Side-chain swaps in a minibinder against an ArsR family regulator

The target is an ArsR family transcriptional regulator from Pseudomonadota: MSPSTPPTIDPDSILKALAHPVRREMLNWLKDPAHHFADQQHPLDFGVCAGMFERCGLSQSTVSTHLAVLQRAGLVKTRRVGQWVFFRRDEDVIAAFLAQLGRDI

The starting binder has 73 residues: NKERKEYEKLAKEFMSSDREEERELGEFIKEIVKHGNVKKYLPALKQLEKDMGSKLSKKLLKLLRDFIKSLEQ

Modelled complex:
Amino acid sequence: MSPSTPPTIDPDSILKALAHPVRREMLNWLKDPAHHFADQQHPLDFGVCAGMFERCGLSQSTVSTHLAVLQRAGLVKTRRVGQWVFFRRDEDVIAAFLAQLGRDI
Amino acid sequence: NKERKEYEKLAKEFMSSDREEERELGEFIKEIVKHGNVKKYLPALKQLEKDMGSKLSKKLLKLLRDFIKSLEQ
């Protein structure tokens, strides 16, 4: 059995998603959810609820827009349980992008 | 350890469903059990029963309610 192939990525879409400092900060917060979202009452290994980003001073509409951009670019993935949507980084996509960027520039 | 294995079996029951909502609830239960402090998450489980109980099969809804009751004792 061969190892999983790297995900197919759209580097231009990812670059556009990363061009906004708030989105880069959101990705950075998701690297260490225990530090940034310690008060979440759901298991942090499951992901971070969208509402936790609102507690960091971002409006609901700002959070929703930025998470949608990150999700469309493939940088985060979601899991839904009931009314809750949990977000976490897609490390395979991020690694594939960084590897391609390193080859291209 | 015996209690953890019973909870893991419960999560597996949900995860074997062919309905996505039930599988995702099973994954949530699995993560709760993995951390070992299951009672901490009782309010979240009650909210899930309220939010999605009508979407669960009767078998799985009964299992969820029995699980919640076992944590309330």

The target site has two parts. One runs from the loop residues Q41, H42 and P43 to the helical D45 and F46. The other spans R79 to F86, where strands carrying V81 and W84 flank a short loop at G82 and Q83.

From the binder's second helix, F28 reaches both parts, while E31 lies against target P43 and F46. Binder H35, in a loop, hydrogen-bonds to target D45. Along the third helix, Y41 meets target H42 and P43, and A44, Q47, L48, D51 and M52 cover target V81 through W84.

All structures and binding outcomes here are computed predictions rather than measurements. Each step is compared with the parent sequence, the best design up to that point.

1. Does L48→F reduce predicted binding to the target? Result: Yes, it reduces it. In the parent sequence, this third-helix leucine rests against target V81 and W84. A rigid phenyl ring may be too bulky for that space, but the variant cannot be placed reliably on the target, so crowding is only an inference. L48 stays.

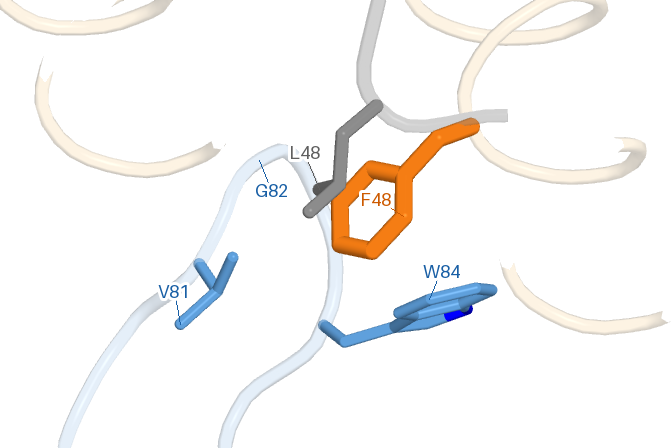
L48→F beside target V81, G82 and W84, with the old side chain gray, the new one orange and target residues blue. The close-ups each come from a single predicted structure, whose polar contacts are dashed; the text counts only contacts that most of the models share.

2. Is predicted binding preserved in the K34→R variant? Result: Yes, essentially preserved. K34, on the second helix, has no consistent target contact in the parent sequence, and arginine keeps its positive charge. The variant's position on the target is uncertain, so no new contact can be assigned. The swap is not kept.

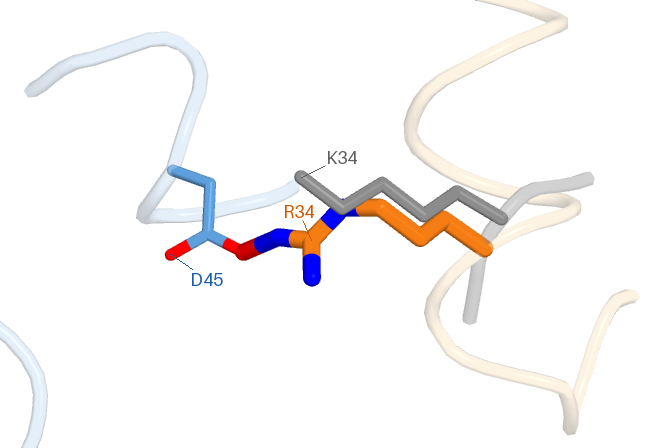
K34→R with target D45.

3. Does L25→G make this a better or a worse binder in the prediction? Result: A worse binder. L25, on the second helix, only grazes target V81, and the variant has no dependable bound arrangement. So light a contact explains little. Glycine may instead destabilize the helix or remove packing within the binder. L25 stays.

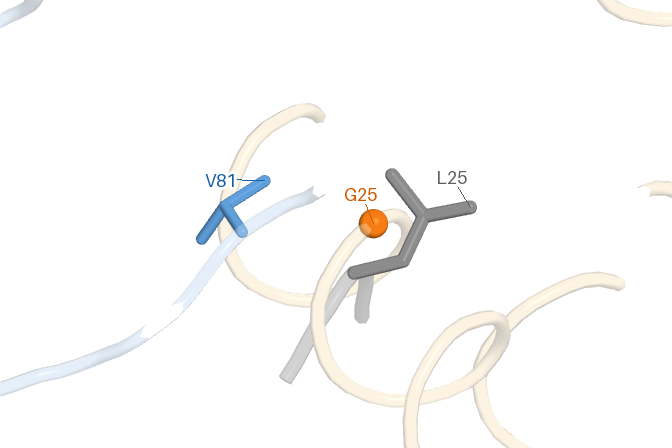
L25→G with target V81.

4. Would you expect F28→Y together with V38→P to loosen the binder's hold? Result: No, the predicted hold is far tighter. F28 lies against target H42, P43, F46, V81, W84 and F86. Tyrosine gives up W84 and F86, keeps the others and adds a hydrogen bond to H42, which suggests that a ring with a polar tip suits this spot. Binder E27 also gains a salt bridge to target R79. Position 38, in the third helix, makes no lasting target contact before or after, though proline could influence the binder's shape. Neither swap can be credited alone, and both enter the parent sequence.

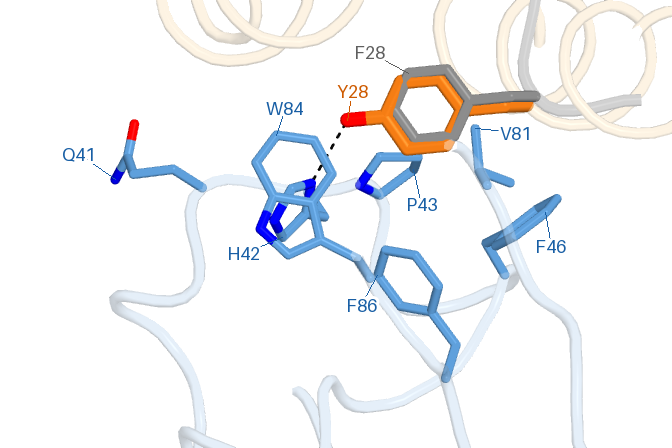
F28→Y among target Q41, H42, P43, F46, V81, W84 and F86.

5. Should I prioritize L25→P with L48→A when choosing which binders to make? Result: No, predicted binding falls. Proline loses the light touch on target V81, and alanine only brushes target Q83 and W84 where L48 sat against V81 and W84. The binder shifts: Y28 leaves target P43 and meets W84, while E31 replaces E24 and E27 in pairing with target R79. A proline-distorted helix is a plausible cause, but the two swaps are not separated here. Both are dropped.

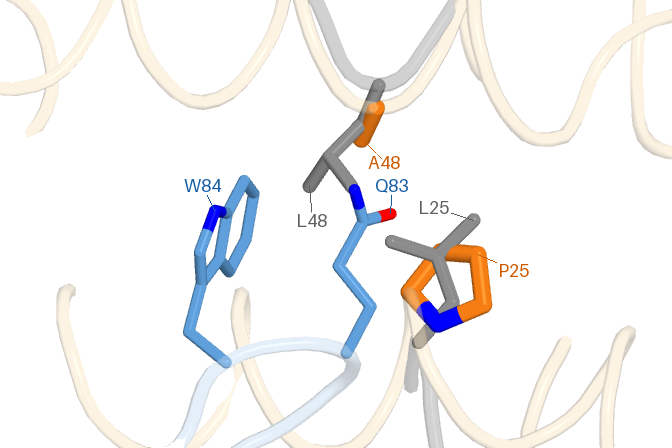
L48→A and L25→P with target Q83 and W84, the old binder overlaid on the new pose.

6. If I32→L were made, would you expect a stronger or weaker binder? Result: Weaker, by prediction. Both side chains reach target P43 from the second helix, but the surrounding contacts change. Binder E24 and E27 lose their salt bridges to target R79, and binder Y41 leaves target H42. New contacts with target W84 and D45 apparently do not compensate. Leucine branches farther from the backbone and may seat the helix differently. The swap is dropped.

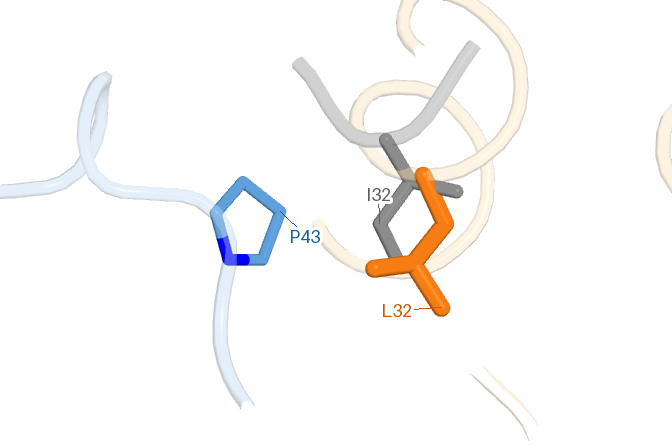
I32→L with target P43.

7. Does Y28→Q combined with I32→V reduce predicted binding? Result: Yes, it reduces it greatly. In the parent sequence, Y28 hydrogen-bonds to target H42 and lies against P43, F46 and V81, while binder I32 also meets P43. The variant yields no trustworthy complex. Losing a ring that spans both parts of the site is a likely cost, although this pair cannot assign the blame. The parent sequence stands.

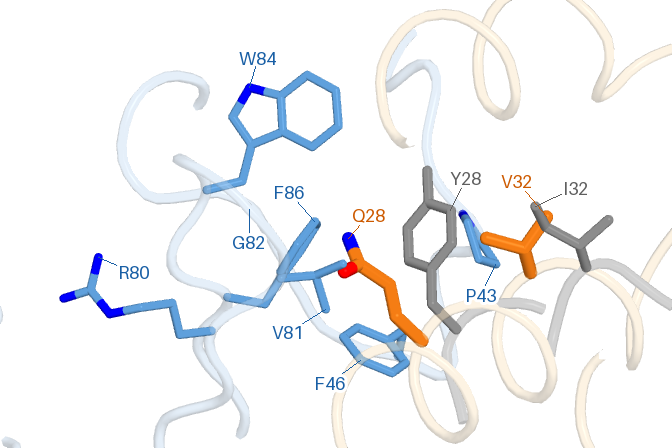
Y28→Q and I32→V overlaid on the earlier design's pose, with target residues including P43, F46, V81, W84 and F86.

8. Is predicted binding preserved with I32→V alone? Result: Preserved and improved. Valine keeps the contact with target P43, so the contacts do not explain the gain. It retains isoleucine's branching near the backbone while being shorter than either isoleucine or leucine, and may fit more comfortably. This also points to Y28→Q as the damaging swap in step 7. V32 joins the parent sequence.

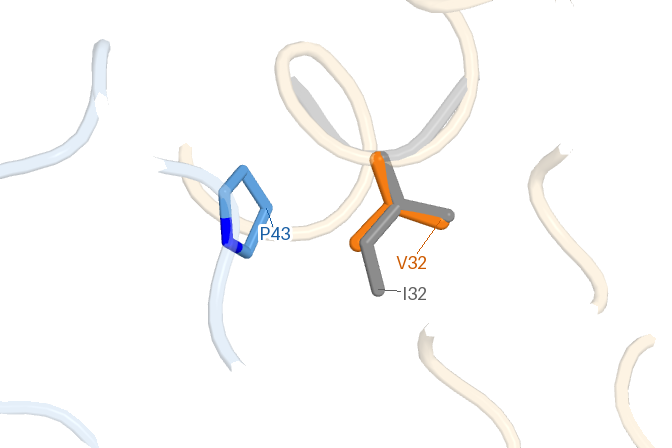
I32→V with target P43.

9. Does M52→N turn this into a better or a worse binder in the prediction? Result: A far worse binder. M52, on the third helix, lies against target G82. Asparagine trades that for a hydrogen bond to target Q83, and binder D51 loses its own contact with Q83. Glycine leaves its backbone exposed, and a long, flexible, nonpolar side chain probably covers it better than a short amide can. M52 stays.

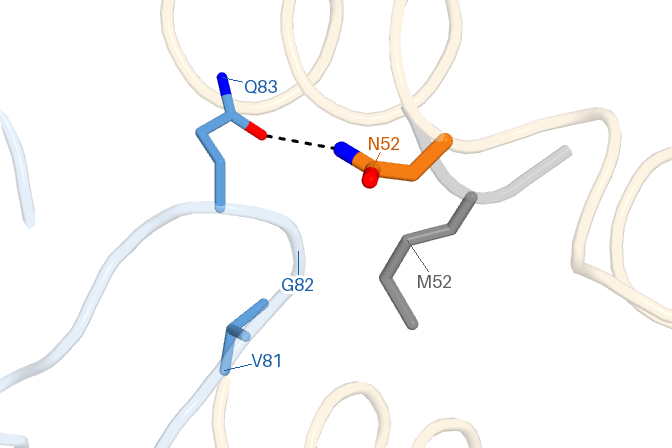
M52→N beside target V81, G82 and Q83.

10. Would you expect Y41→K to loosen the binder's hold? Result: Yes, the predicted hold loosens sharply. Binder Y41 lies across target Q41, H42 and P43, whereas lysine finds no regular partner. The binder moves, bringing Y28 and D51 onto target W84 and taking E24 and E27 away from target R79. The broad ring seems to anchor the binder on this loop in a way that a thin, charged chain cannot. Y41 stays.

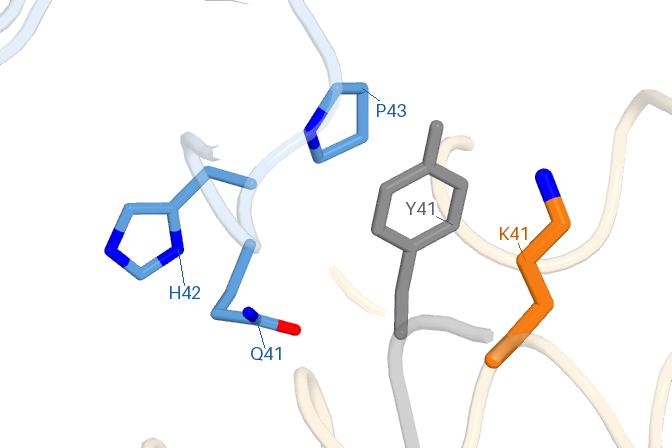
Y41→K beside target Q41, H42 and P43.

11. Should I prioritize E31→Y? Result: Yes, predicted binding rises. E31 touches target P43, D45 and F46, placing its negative charge close to that of D45. Tyrosine keeps those contacts and also reaches target R79. Binder K34 gains a salt bridge to D45, although binder E24 loses its bridge to R79 and E27 its contact there. The gain plausibly comes from relieving repulsion while laying a ring against the proline and phenylalanine. Y31 joins the parent sequence.

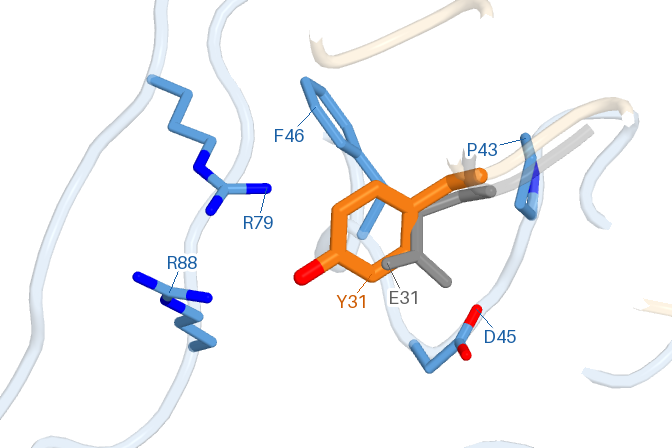
E31→Y among target P43, D45, F46, R79 and R88.

12. If Y41→S were made, would you expect a stronger or weaker binder? Result: Far weaker, by prediction. Serine keeps a hydroxyl but lacks the ring that covers target Q41, H42 and P43, and the variant has no well-defined placement. Together with step 10, this suggests that tyrosine's broad surface is what matters. Y41 stays.

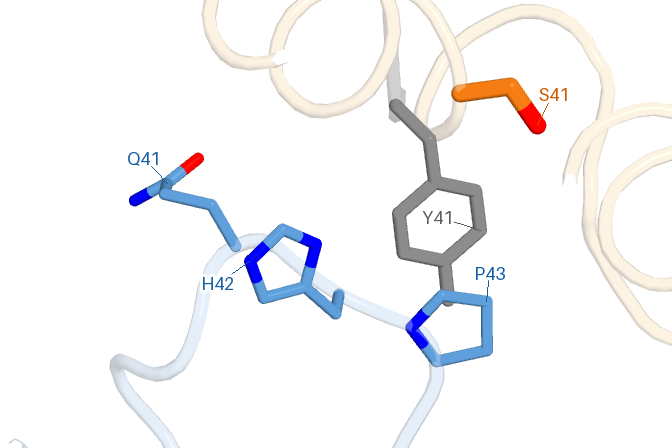
Y41→S beside target Q41, H42 and P43.

13. Does E24→F reduce predicted binding? Result: Yes, by a large margin. E24, on the second helix, only skims target F46, R79, R80 and V81. Phenylalanine settles against F46, V81 and F86, and new contacts appear elsewhere. However, binder Y28 loses target V81, binder V32 loses target P43, and the salt bridge from K34 to target D45 breaks. The new ring may compete with Y28 for the same patch, disturbing a better arrangement. E24 stays.

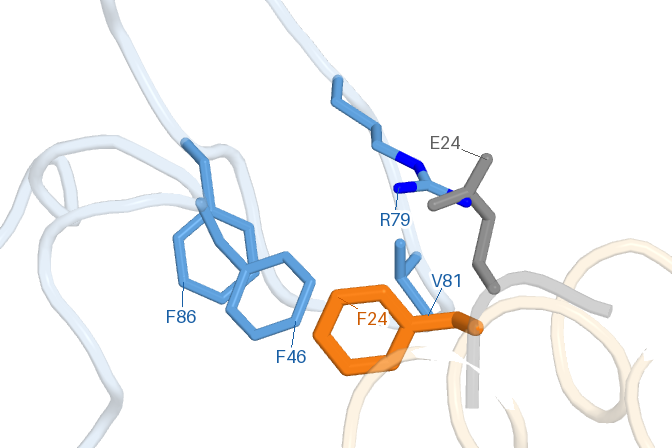
E24→F with target F46, R79, V81 and F86, the old binder overlaid on the new pose.

14. Is predicted binding preserved in the variant with H35→E and L48→A? Result: Yes, essentially preserved. Glutamate gives up histidine's hydrogen bond to target D45 and only brushes target P43 and L44, while binder K34 loses its bridge to D45. Alanine keeps just a faint touch on target V81 and W84. Gains elsewhere may offset these losses: binder E24 meets target R79, and binder D51 meets target G82 and hydrogen-bonds to the backbone of Q83. Neither swap is kept.

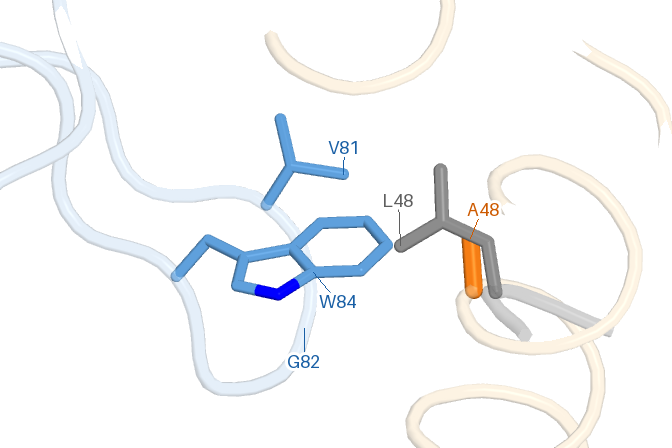
L48→A beside target V81, G82 and W84.

15. Does L48→I make a better or a worse binder in the prediction? Result: Neither; it stays comparable. Isoleucine sits against target V81 and W84 as leucine does. Binder M52 picks up V81, and binder A44 loses W84. This position appears to accept an aliphatic side chain more readily than the ring in step 1. L48 stays.

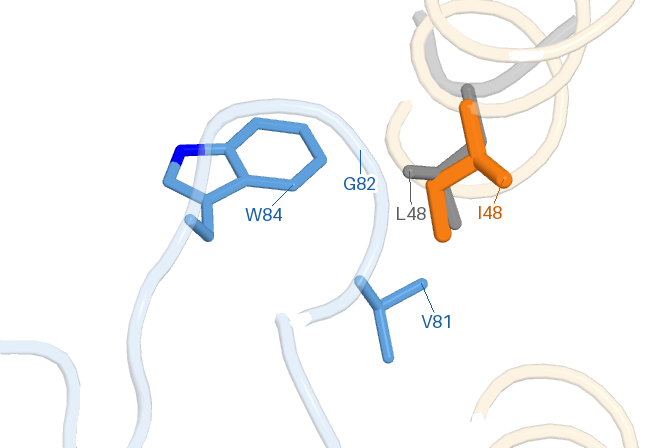
L48→I beside target V81, G82 and W84.

16. Would you expect D51→N to loosen the binder's hold? Result: No, the predicted hold is about the same. D51, on the third helix, rests on target Q83. Asparagine keeps that contact, adds target G82 and hydrogen-bonds to the Q83 backbone. The negative charge seems dispensable, and the new bond may do little more than replace one to water. The swap is not kept.

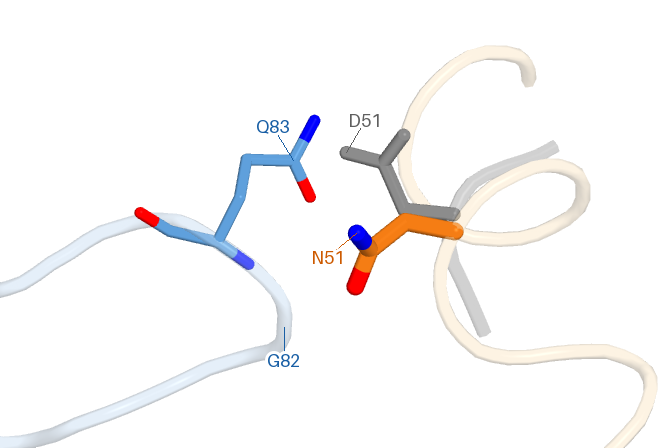
D51→N beside target G82 and Q83.

17. Should I prioritize D51→K? Result: No particular reason; predicted binding is essentially unchanged. Lysine keeps aspartate's contact with target Q83 and adds G82. Neither partner is charged, which may be why reversing the binder's charge here matters so little. D51 stays.

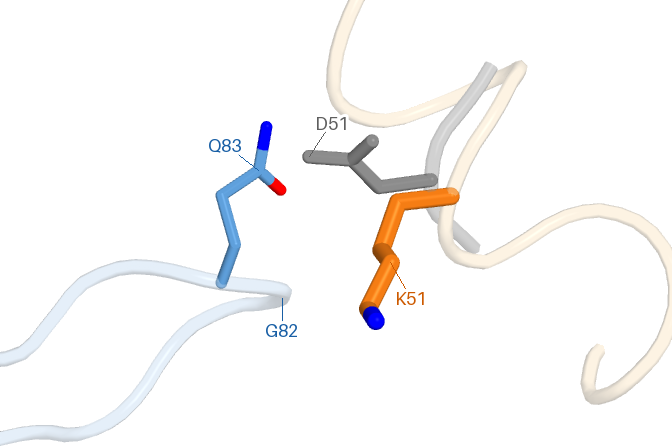
D51→K beside target G82 and Q83.

18. If L25→K were made, would you expect a stronger or weaker binder? Result: Far weaker, by prediction. Both residues only graze target V81, so the direct contact does not explain the drop. Binder E24 regains its salt bridge to target R79, but K34 loses its bridge to target D45 and D51 leaves target Q83. Taken with the glycine and proline variants, this suggests that leucine supports the binder's own nonpolar packing. L25 stays.

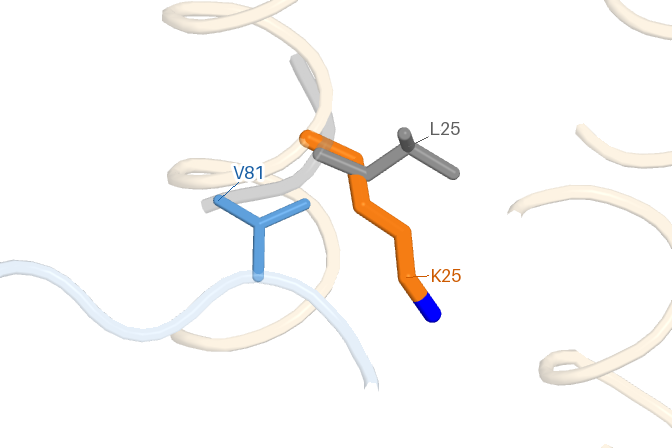
L25→K with target V81.

19. Does D51→T reduce predicted binding? Result: No, it holds. Threonine stays against target Q83, as aspartate does, and adds a hydrogen bond to it. As in step 16, an extra polar bond brings no clear benefit, perhaps because water competes for it. The swap is not kept.

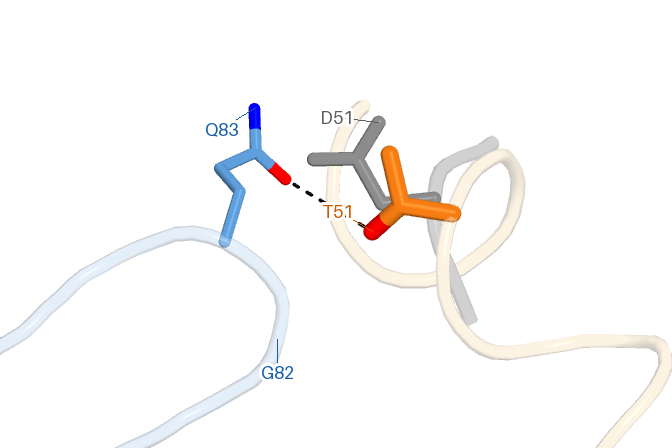
D51→T beside target G82 and Q83.

The best design carries F28→Y, E31→Y, I32→V and V38→P, and is predicted to bind far better than the start, with a confidently modelled interface: NKERKEYEKLAKEFMSSDREEERELGEYIKYVVKHGNPKKYLPALKQLEKDMGSKLSKKLLKLLRDFIKSLEQ

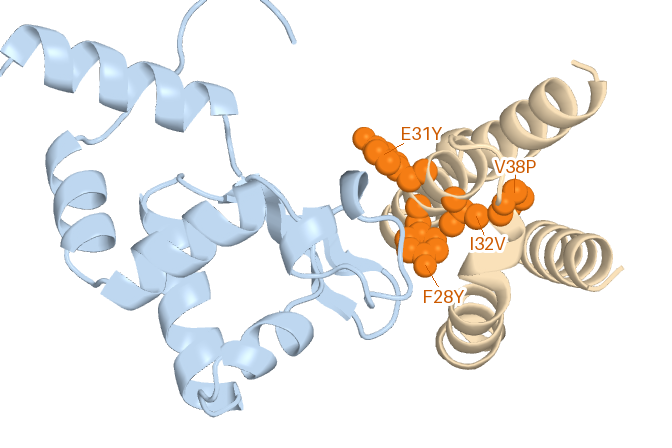
The whole final complex, with the target pale blue, the binder pale orange and side chains that differ from the start as orange spheres.

The predictions favor a binder that surrounds target P43 with aromatic rings. Binder Y28 spans both parts of the site and hydrogen-bonds to target H42, though its advantage over phenylalanine is seen only alongside V38→P. Binder Y41 covers the target's Q41 to P43 loop, and Y31 offers an uncharged ring beside target D45, leaving binder K34 and H35 to pair with that acid. Among these rings, position 32 does best with a compact valine.

Across the rest of the site, the predictions favor methionine at binder position 52 over target G82, and an aliphatic residue at 48 against target V81 and W84. Leucine at binder position 25 is worth keeping despite its slight contact, while 51 accepts acidic, basic and neutral polar side chains. They disfavor removing the rings at binder positions 28 and 41, adding phenylalanine at 24 or 48, using leucine at 32, leaving an acid at 31, and trading methionine's packing at 52 for a short amide's hydrogen bond.